The target is a bacterial BrnT family toxin with this sequence: MPLYFFHWTEDIIEHLTLNGVSPDDFETVVMDEASEVTTSRSTGRPVRIGFTDDGRLLLCVFDWIDDQETEIEPRTAYEIHA

The starting design is an antibody Fv: VH: QVQLQESGPGLVKPSETLSLTCTVSGFSVSEYALHWVRQAPGKGLEWLGVIKLGGFVTYNTPFTSRLTISVDTSKNQFSLKLSSVTAADTAVYYCARRSTIYEDHWGQGTLVTVSS VL: EIVLTQSPDFQSVTPKEKVTITCRASQSVFSFLHWYQQKPDQSPKLLIKHAKTLASGIPSRFSGSGSGTDFTLTINSLEAEDAATYYCQQTFRRPWTFGQGTKLEIK

Predicted structure:
């Protein structure tokens, strides 16, 4: 189980709230080992795709803050539909 | 159809371990986060913790040293163990699959009494 | 930990009256606040999700409002079957927390 530190700012929380995504939703997806690991085609940022506690499929985008890839700055997230 | 049901001993002696099982049907325990909530007689709801297999376990702060939540995928069950119980741990214990988008699913609850 | 404080703790009400219950969070939970109804010897039942959206099968006399730290549950024309204890819950940040409850009784 990966262990990350998430660096939340109020601006990012407000952004995610507009998409109905809480910090807990985001962290759930990013920490879930079953989540798909990929990158954003438009920005090259790390992406995780996985399910929230309540069954939504989220796409979560973030930056690594550190070279060891243990600290995350969330950027955006939204529900996707298969 | 989604169903959850708690089971376990209704009486536990002080200082021993309270052990409960939640048996689920209509979904796999590996697909959703699963919660335990309790309610002491005449008192409010108290969130105990959540597990998502392969992802995370989170316990409410007062319980971090005594509470273990685990999953058994072969039996489609998840479990709660609370060590070193006292009379303050007497409560109805609920298991739940929570959803704020779809439907909330709770078990019926099971009373556990801690008494000598 | 985010503390949710409900008001009142208890209210005795007459059928057909309007009832208002409040929930205040110790910090903003944005819209990640939900309301539950619990009748004696039953498991909790979701009434309102995300501050103001009625859960499936819930009568329209129930409504929710608010965002941030101050939230309200309203029962527009109380019915006898609405005698229950009502809880708010936040799902903004773990540990998830419940308010202490508001018990409604029918006069």
């Amino acid at each position: 189980m990966p262990l990350y530190f998430f660096h939340w700012t109020e601006d990012i929380i407000e952004h995610l709230t507009l998409n109905g995504v809480s910090p807990d939703d985001f962290e759930t997806v990013v920490m879930d080992e079953a989540s798909e690991v990929t990158t954003s085609r438009s920005t090259g940022r790390p992406v995780r795709i996985g399910f929230t506690d309540d069954g939504r499929l989220l796409l979560c985008v973030f930056d690594w803050i550190d070279d060891q890839e243990t600290e995350i700055e969330p950027r955006t997230a939204y529900e996707i539909h298969a | 159809q989604v169903q959850l049901q708690e089971s376990g001993p209704g009486l536990v002696k002080p200082s021993e371990t309270l052990s409960l099982t939640c048996t689920v049907s209509g979904f796999s325990v590996s697909e959703y986060a699963l919660h335990w909530v309790r309610q002491a007689p005449g008192k409010g709801l108290e969130w105990l913790g959540v597990i998502k297999l392969g992802g995370f376990v989170t316990y409410n702060t007062p319980f971090t040293s005594r509470l273990t939540i685990s999953v058994d995928t072969s039996k489609n069950q998840f479990s709660l163990k609370l060590s070193s119980v006292t009379a303050a741990d007497t409560a109805v214990y609920y298991c739940a699959r929570r959803s704020t988008i779809y439907e909330d699913h709770w078990g019926q609850g099971t009373l556990v009494t801690v008494s000598s | 930990e985010i503390v949710l404080t409900q008001s009142p703790d208890f209210q005795s009400v007459t059928p057909k009256e309007k009832v208002t219950i409040t929930c205040r969070a110790s910090q903003s939970v944005f819209s990640f606040l939900h309301w539950y109804q619990q009748k004696p010897d039953q498991s909790p039942k979701l009434l309102i999700k995300h501050a103001k959206t009625l859960a499936s099968g819930i009568p329209s006399r129930f409504s929710g409002s608010g965002s941030g730290t101050d939230f309200t549950l309203t029962i527009n024309s109380l019915e006898a079957e609405d005698a229950a204890t009502y809880y708010c819950q936040q799902t903004f940040r773990r540990p998830w927390t419940f308010g202490q409850g508001t018990k409604l009784e029918i006069k």

None of these binders has been made or assayed, so every structure and outcome here is computed. Numbering is sequential along each chain. Binder residues are marked heavy or light, and all others belong to the target.

At the start, light Phe30, light Phe32 and light Phe92 lie against the target between Ile13 and Pro23. Light Arg94 forms salt bridges with Asp24 and Asp53, and light Trp96 hydrogen-bonds to Asp24. Heavy Lys52 pairs with Asp32, and heavy Phe56 rests on Thr28. CDR-H1 and CDR-H3 meet the stretch from Asp53 to Arg56.

## Step 1: CDR-L1 and CDR-L3

Light F30N, F92Y and R93N together are predicted to be strongly deleterious. The two original phenylalanines cover Ile13, Glu14 and Pro23, while light Arg93 only grazes the target. More polar replacements may suit this partly hydrophobic patch poorly, but the variant has no reliable pose to show it. The starting design remains the current lead.

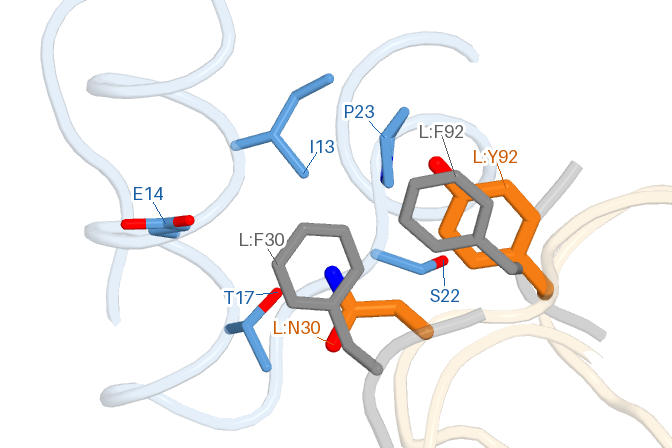
Light F92Y and F30N near Ile13, Glu14 and Pro23, with old side chains gray, new ones orange and target residues blue. Only one of the repeated predictions is pictured each time, with dashes for its possible hydrogen bonds; the description keeps to bonds found in a majority of the models.

## Step 2: CDR-H2 and CDR-L1

With heavy L53V, heavy G54R and light F32W, the modelled interface improves. Light Trp32 keeps the phenylalanine's packing on Thr17, Gly20, Val21 and Ser22 and adds a hydrogen bond to Thr17, which a phenyl ring cannot supply. Heavy Val53 loses a marginal contact with Asp32, and heavy Arg54 trades a backbone hydrogen bond with Glu33 for glancing contacts with Asp32 and Ala34.

Elsewhere, heavy Lys52 gains a hydrogen bond to the Phe51 backbone, heavy Ser99 gains one to Asp54, and heavy Phe56 reaches Met1. No swap can be credited alone, and all three carry forward.

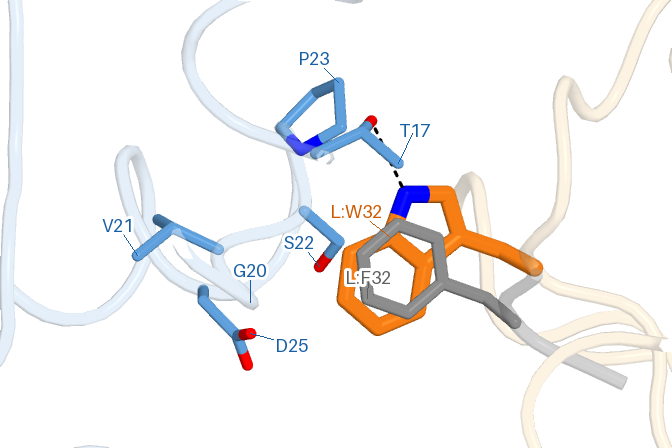
Light F32W beside Thr17, Gly20, Val21 and Ser22.

## Step 3: heavy position 33

Heavy A33N is strongly disfavored by the calculation. In the current lead, the alanine packs against Asp53 and the two backbones share a hydrogen bond. Asparagine replaces that bond with its own bonds to the Thr52 and Asp53 backbones. A small side chain probably allows a close main-chain fit that is worth more than these added bonds.

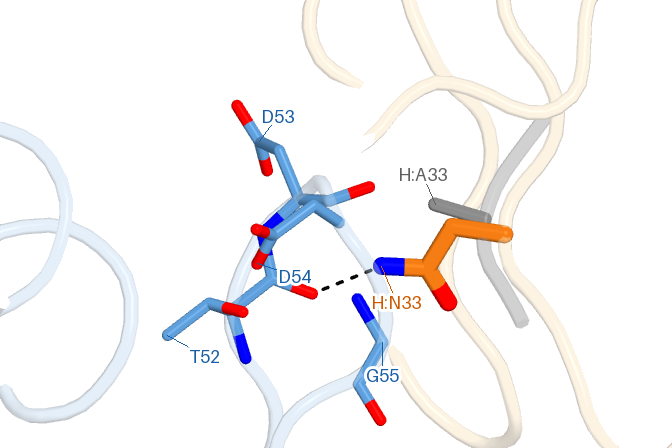
Heavy A33N near Thr52, Asp53 and Asp54, with the old binder laid onto the new pose.

## Step 4: heavy position 101

After heavy I101G, the modelled interface deteriorates. Isoleucine lies against Gly20 and Arg56, whereas glycine holds no lasting contact. Heavy Ser99 also lets go of Asp54, and heavy Tyr102 of Arg56, suggesting that a flexible glycine unsettles the surrounding loop. The isoleucine stays.

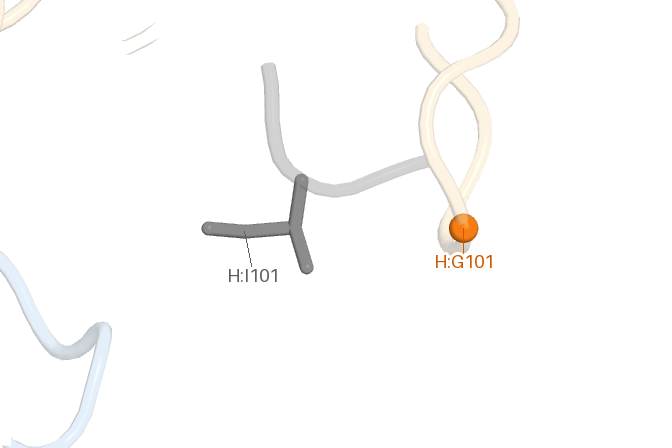
Heavy I101G, with the old binder laid onto the new pose and no target residue close enough to draw.

## Step 5: light position 30

Light F30I is predicted to be deleterious and is not kept. The phenylalanine spans Glu10, Ile13 and Glu14 on one face of a target helix, while isoleucine reaches only Ile13. Its shape may fit this surface poorly, though the lost contacts need not be the cause.

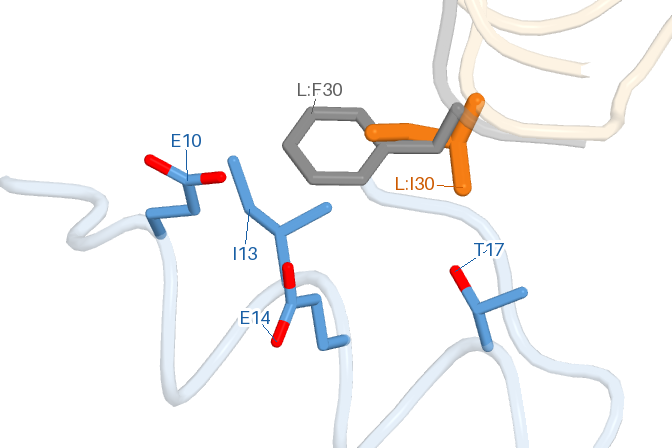
Light F30I beside Glu10, Ile13, Glu14 and Thr17.

## Step 6: CDR-H1 and CDR-H2

Combining heavy A33R, R54L and G55D is strongly disfavored, and the binder can no longer be placed with confidence. Heavy Arg54 and heavy Gly55 only skim the target in the current lead, whereas heavy Ala33 sits close against Asp53. Arginine could crowd that site, and the new aspartate could repel Asp32, but neither effect is isolated.

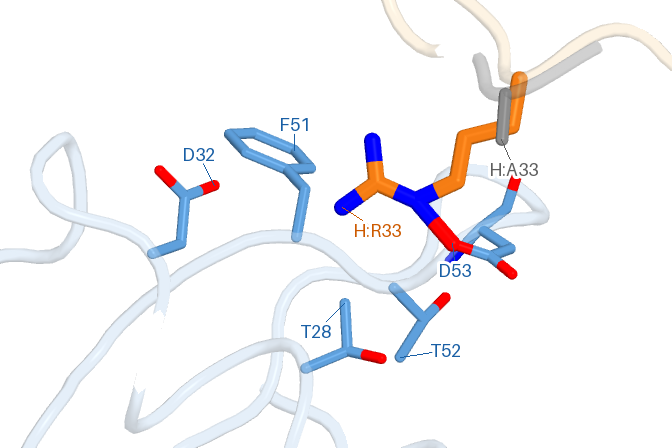
Heavy A33R with Thr28, Asp32, Phe51, Thr52 and Asp53.

## Step 7: CDR-H1 and CDR-L3

Heavy Y32S, heavy H35Y and light R94K are disfavored as a set. Serine gives up the tyrosine's packing on Asp54 and Gly55, and heavy Tyr35 loses the histidine's faint contact with Asp53. Light Lys94 keeps both salt bridges. CDR-H3 also loses contacts with Asp54 and Arg56, so the cost may lie on the heavy side.

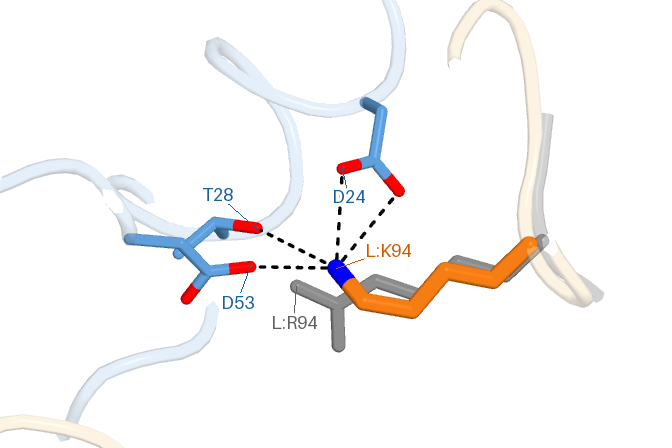
Light R94K among Asp24, Thr28 and Asp53.

## Step 8: CDR-H1 and CDR-L3

With heavy Y32H, heavy A33H and light F92M, the modelled interface deteriorates sharply. Heavy His32 leaves Asp54 and Gly55, while light Met92 still covers Ile13 and Pro23 and adds a backbone bond with Asp24. Heavy His33 bonds to the Asp53 and Asp54 backbones but loses alanine's main-chain pairing. This echoes step 3, although the other swaps may contribute.

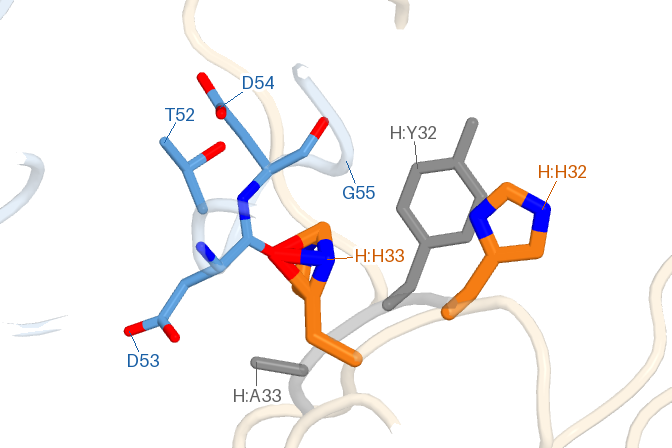
Heavy A33H and Y32H beside Thr52, Asp53, Asp54 and Gly55.

## Step 9: heavy position 32

Heavy Y32F is predicted to be neutral. Without the hydroxyl, the ring no longer rests steadily on Asp54 and Gly55, which suggests that those contacts contribute little. The current lead keeps its tyrosine.

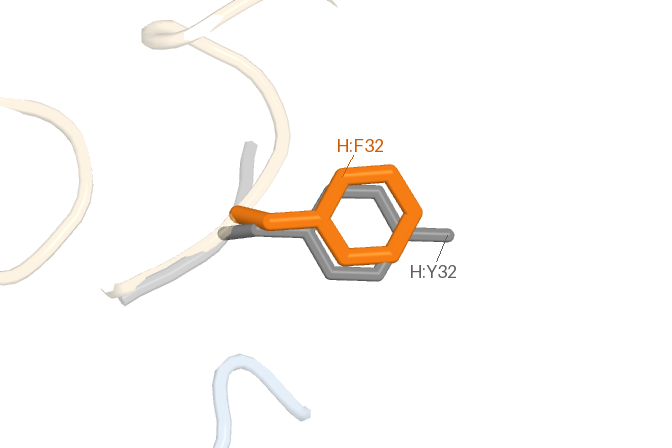
Heavy Y32F, with the old binder overlaid on the new pose and no target residue near enough to show.

## Step 10: CDR-H2, CDR-H3 and CDR-L3

Heavy F56K, heavy S99Y and light R94K are predicted to be highly deleterious in combination. Heavy Lys56 abandons the ring's packing on Met1, Thr28 and Met31 and merely brushes Asp32. Heavy Tyr99 still touches Asp54 but lacks serine's hydrogen bond. Light Lys94 again preserves the salt bridges, making the two heavy-chain losses the likelier explanation.

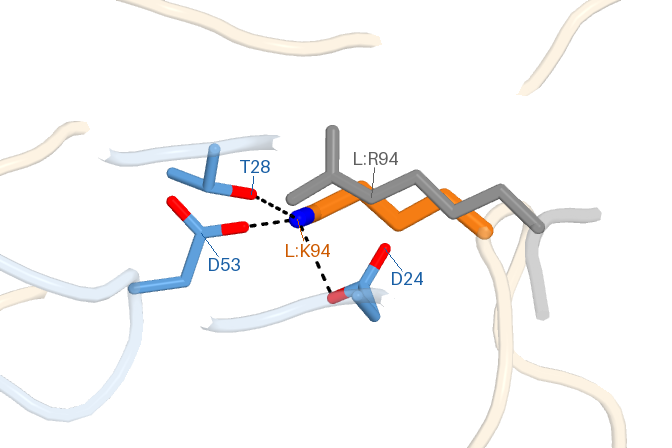
Light R94K with Asp24, Thr28 and Asp53.

## Step 11: CDR-H1, CDR-H3 and CDR-L1

Heavy H35D, heavy S99D and light F30L are strongly disfavored, and no dependable pose emerges. In the current lead, heavy His35 lies near Asp53, heavy Ser99 bonds to Asp54, and light Phe30 covers the helix around Ile13. Repulsion between the new aspartates and the target's is plausible, but the leucine's share is unknown.

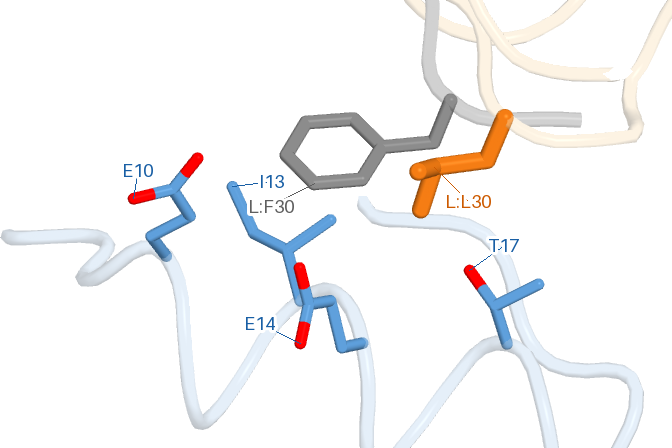
Light F30L near Glu10, Ile13, Glu14 and Thr17.

## Step 12: light position 30

Light F30V leaves the modelled interface about as favorable as before, and phenylalanine stays. Valine gives up the packing on Glu10, Ile13 and Glu14 and only grazes Ile13 and Thr17. It touches less than the isoleucine of step 5 yet fares better, so contacts do not explain this position's preferences.

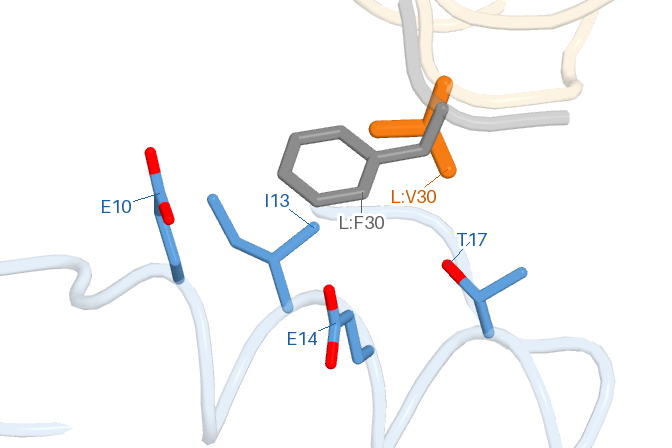
Light F30V alongside Glu10, Ile13, Glu14 and Thr17.

## Step 13: light position 93

Light R93F is predicted to be strongly beneficial. Arginine's salt bridge with Glu27 gives way to a ring that packs against Trp8, Pro23 and Glu27. Covering the nonpolar tryptophan and proline probably offers more than the charge pair does. Heavy His35 also gains a hydrogen bond to Asp53, and light Phe92 a backbone bond with Asp24. This variant becomes the current lead.

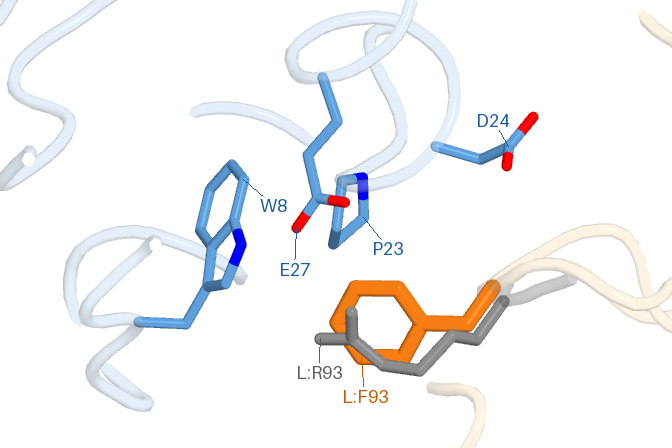
Light R93F among Trp8, Pro23, Asp24 and Glu27.

## Step 14: heavy position 100

Heavy T100N is disfavored by the calculation. Threonine now makes only marginal contact with Asp54, while the asparagine variant bonds to it through the binder's backbone. The contacts do not account for the result, though the branched threonine may help shape the loop.

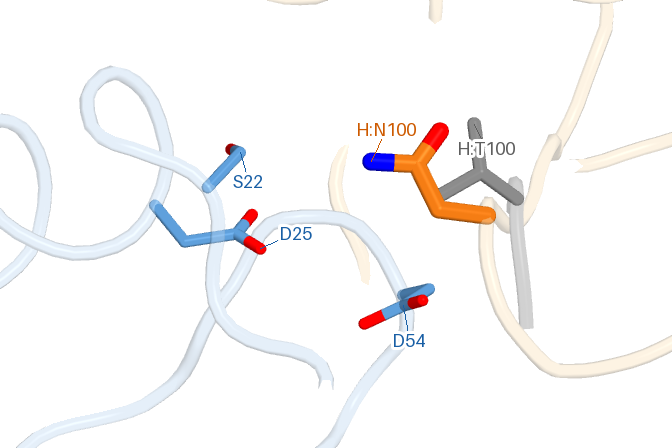
Heavy T100N near Ser22, Asp25 and Asp54.

## Step 15: CDR-H2, CDR-H3 and CDR-L1

After heavy K52G, heavy T100N and light F30Y, the modelled interface deteriorates severely. Glycine removes the lysine's salt bridge with Asp32 and its hold on Phe51. Heavy Val53 and heavy Arg54 now touch Phe51, but heavy Phe56 leaves Thr28. Light Tyr30 keeps the helix contacts, and heavy Asn100 repeats its backbone bond. Losing the lysine plausibly adds to the cost already seen for heavy T100N.

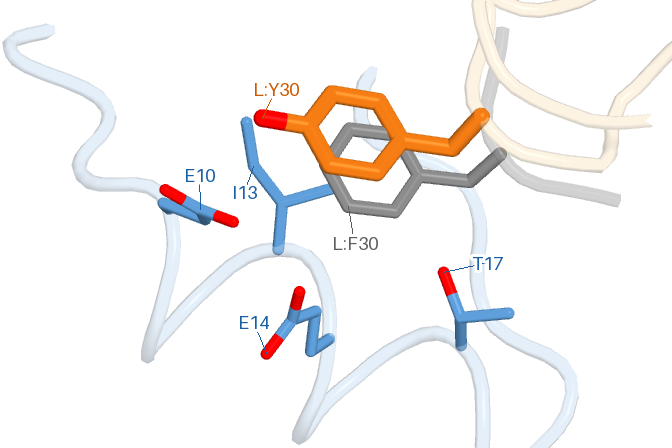
Light F30Y beside Glu10, Ile13, Glu14 and Thr17.

## The resulting design

The best design overall comes from step 13. It carries heavy L53V and G54R with light F32W and R93F, and the calculation strongly favors it over the start.

Its sequence is: VH: QVQLQESGPGLVKPSETLSLTCTVSGFSVSEYALHWVRQAPGKGLEWLGVIKVRGFVTYNTPFTSRLTISVDTSKNQFSLKLSSVTAADTAVYYCARRSTIYEDHWGQGTLVTVSS VL: EIVLTQSPDFQSVTPKEKVTITCRASQSVFSWLHWYQQKPDQSPKLLIKHAKTLASGIPSRFSGSGSGTDFTLTINSLEAEDAATYYCQQTFFRPWTFGQGTKLEIK

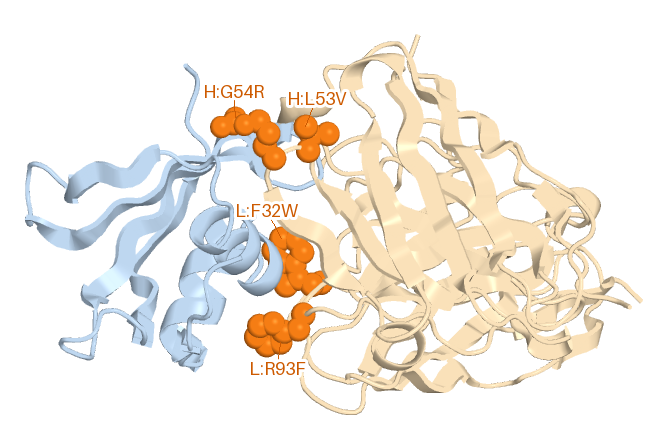
The whole final complex, with the target pale blue, the binder pale orange and side chains that differ from the start as orange spheres.

## What the predictions favor

Although the site is acidic, the predictions favor aromatic cover for its nonpolar patches. The clearest case is light Phe93 against Trp8 and Pro23. Light Trp32 at Thr17, light Phe92 at Ile13 and Pro23, and heavy Phe56 at Met1 and Thr28 fit the pattern, though their evidence comes from combined swaps.

The favored design meets the target's aspartates with positive charges and hydrogen-bond donors. Heavy Lys52 pairs with Asp32, and light Arg94 with Asp24 and Asp53. Light Trp96, heavy His35 and heavy Ser99 bond to Asp24, Asp53 and Asp54, respectively. Single swaps support keeping the small heavy Ala33 and the branched heavy Thr100 and heavy Ile101. Heavy position 32 tolerates phenylalanine, and light position 30 tolerates valine but not isoleucine.

The predictions argue against larger side chains at heavy position 33, acidic residues facing the aspartates, and glycine at heavy position 101 or, less certainly, heavy position 52. An added hydrogen bond is not enough by itself to improve predicted binding.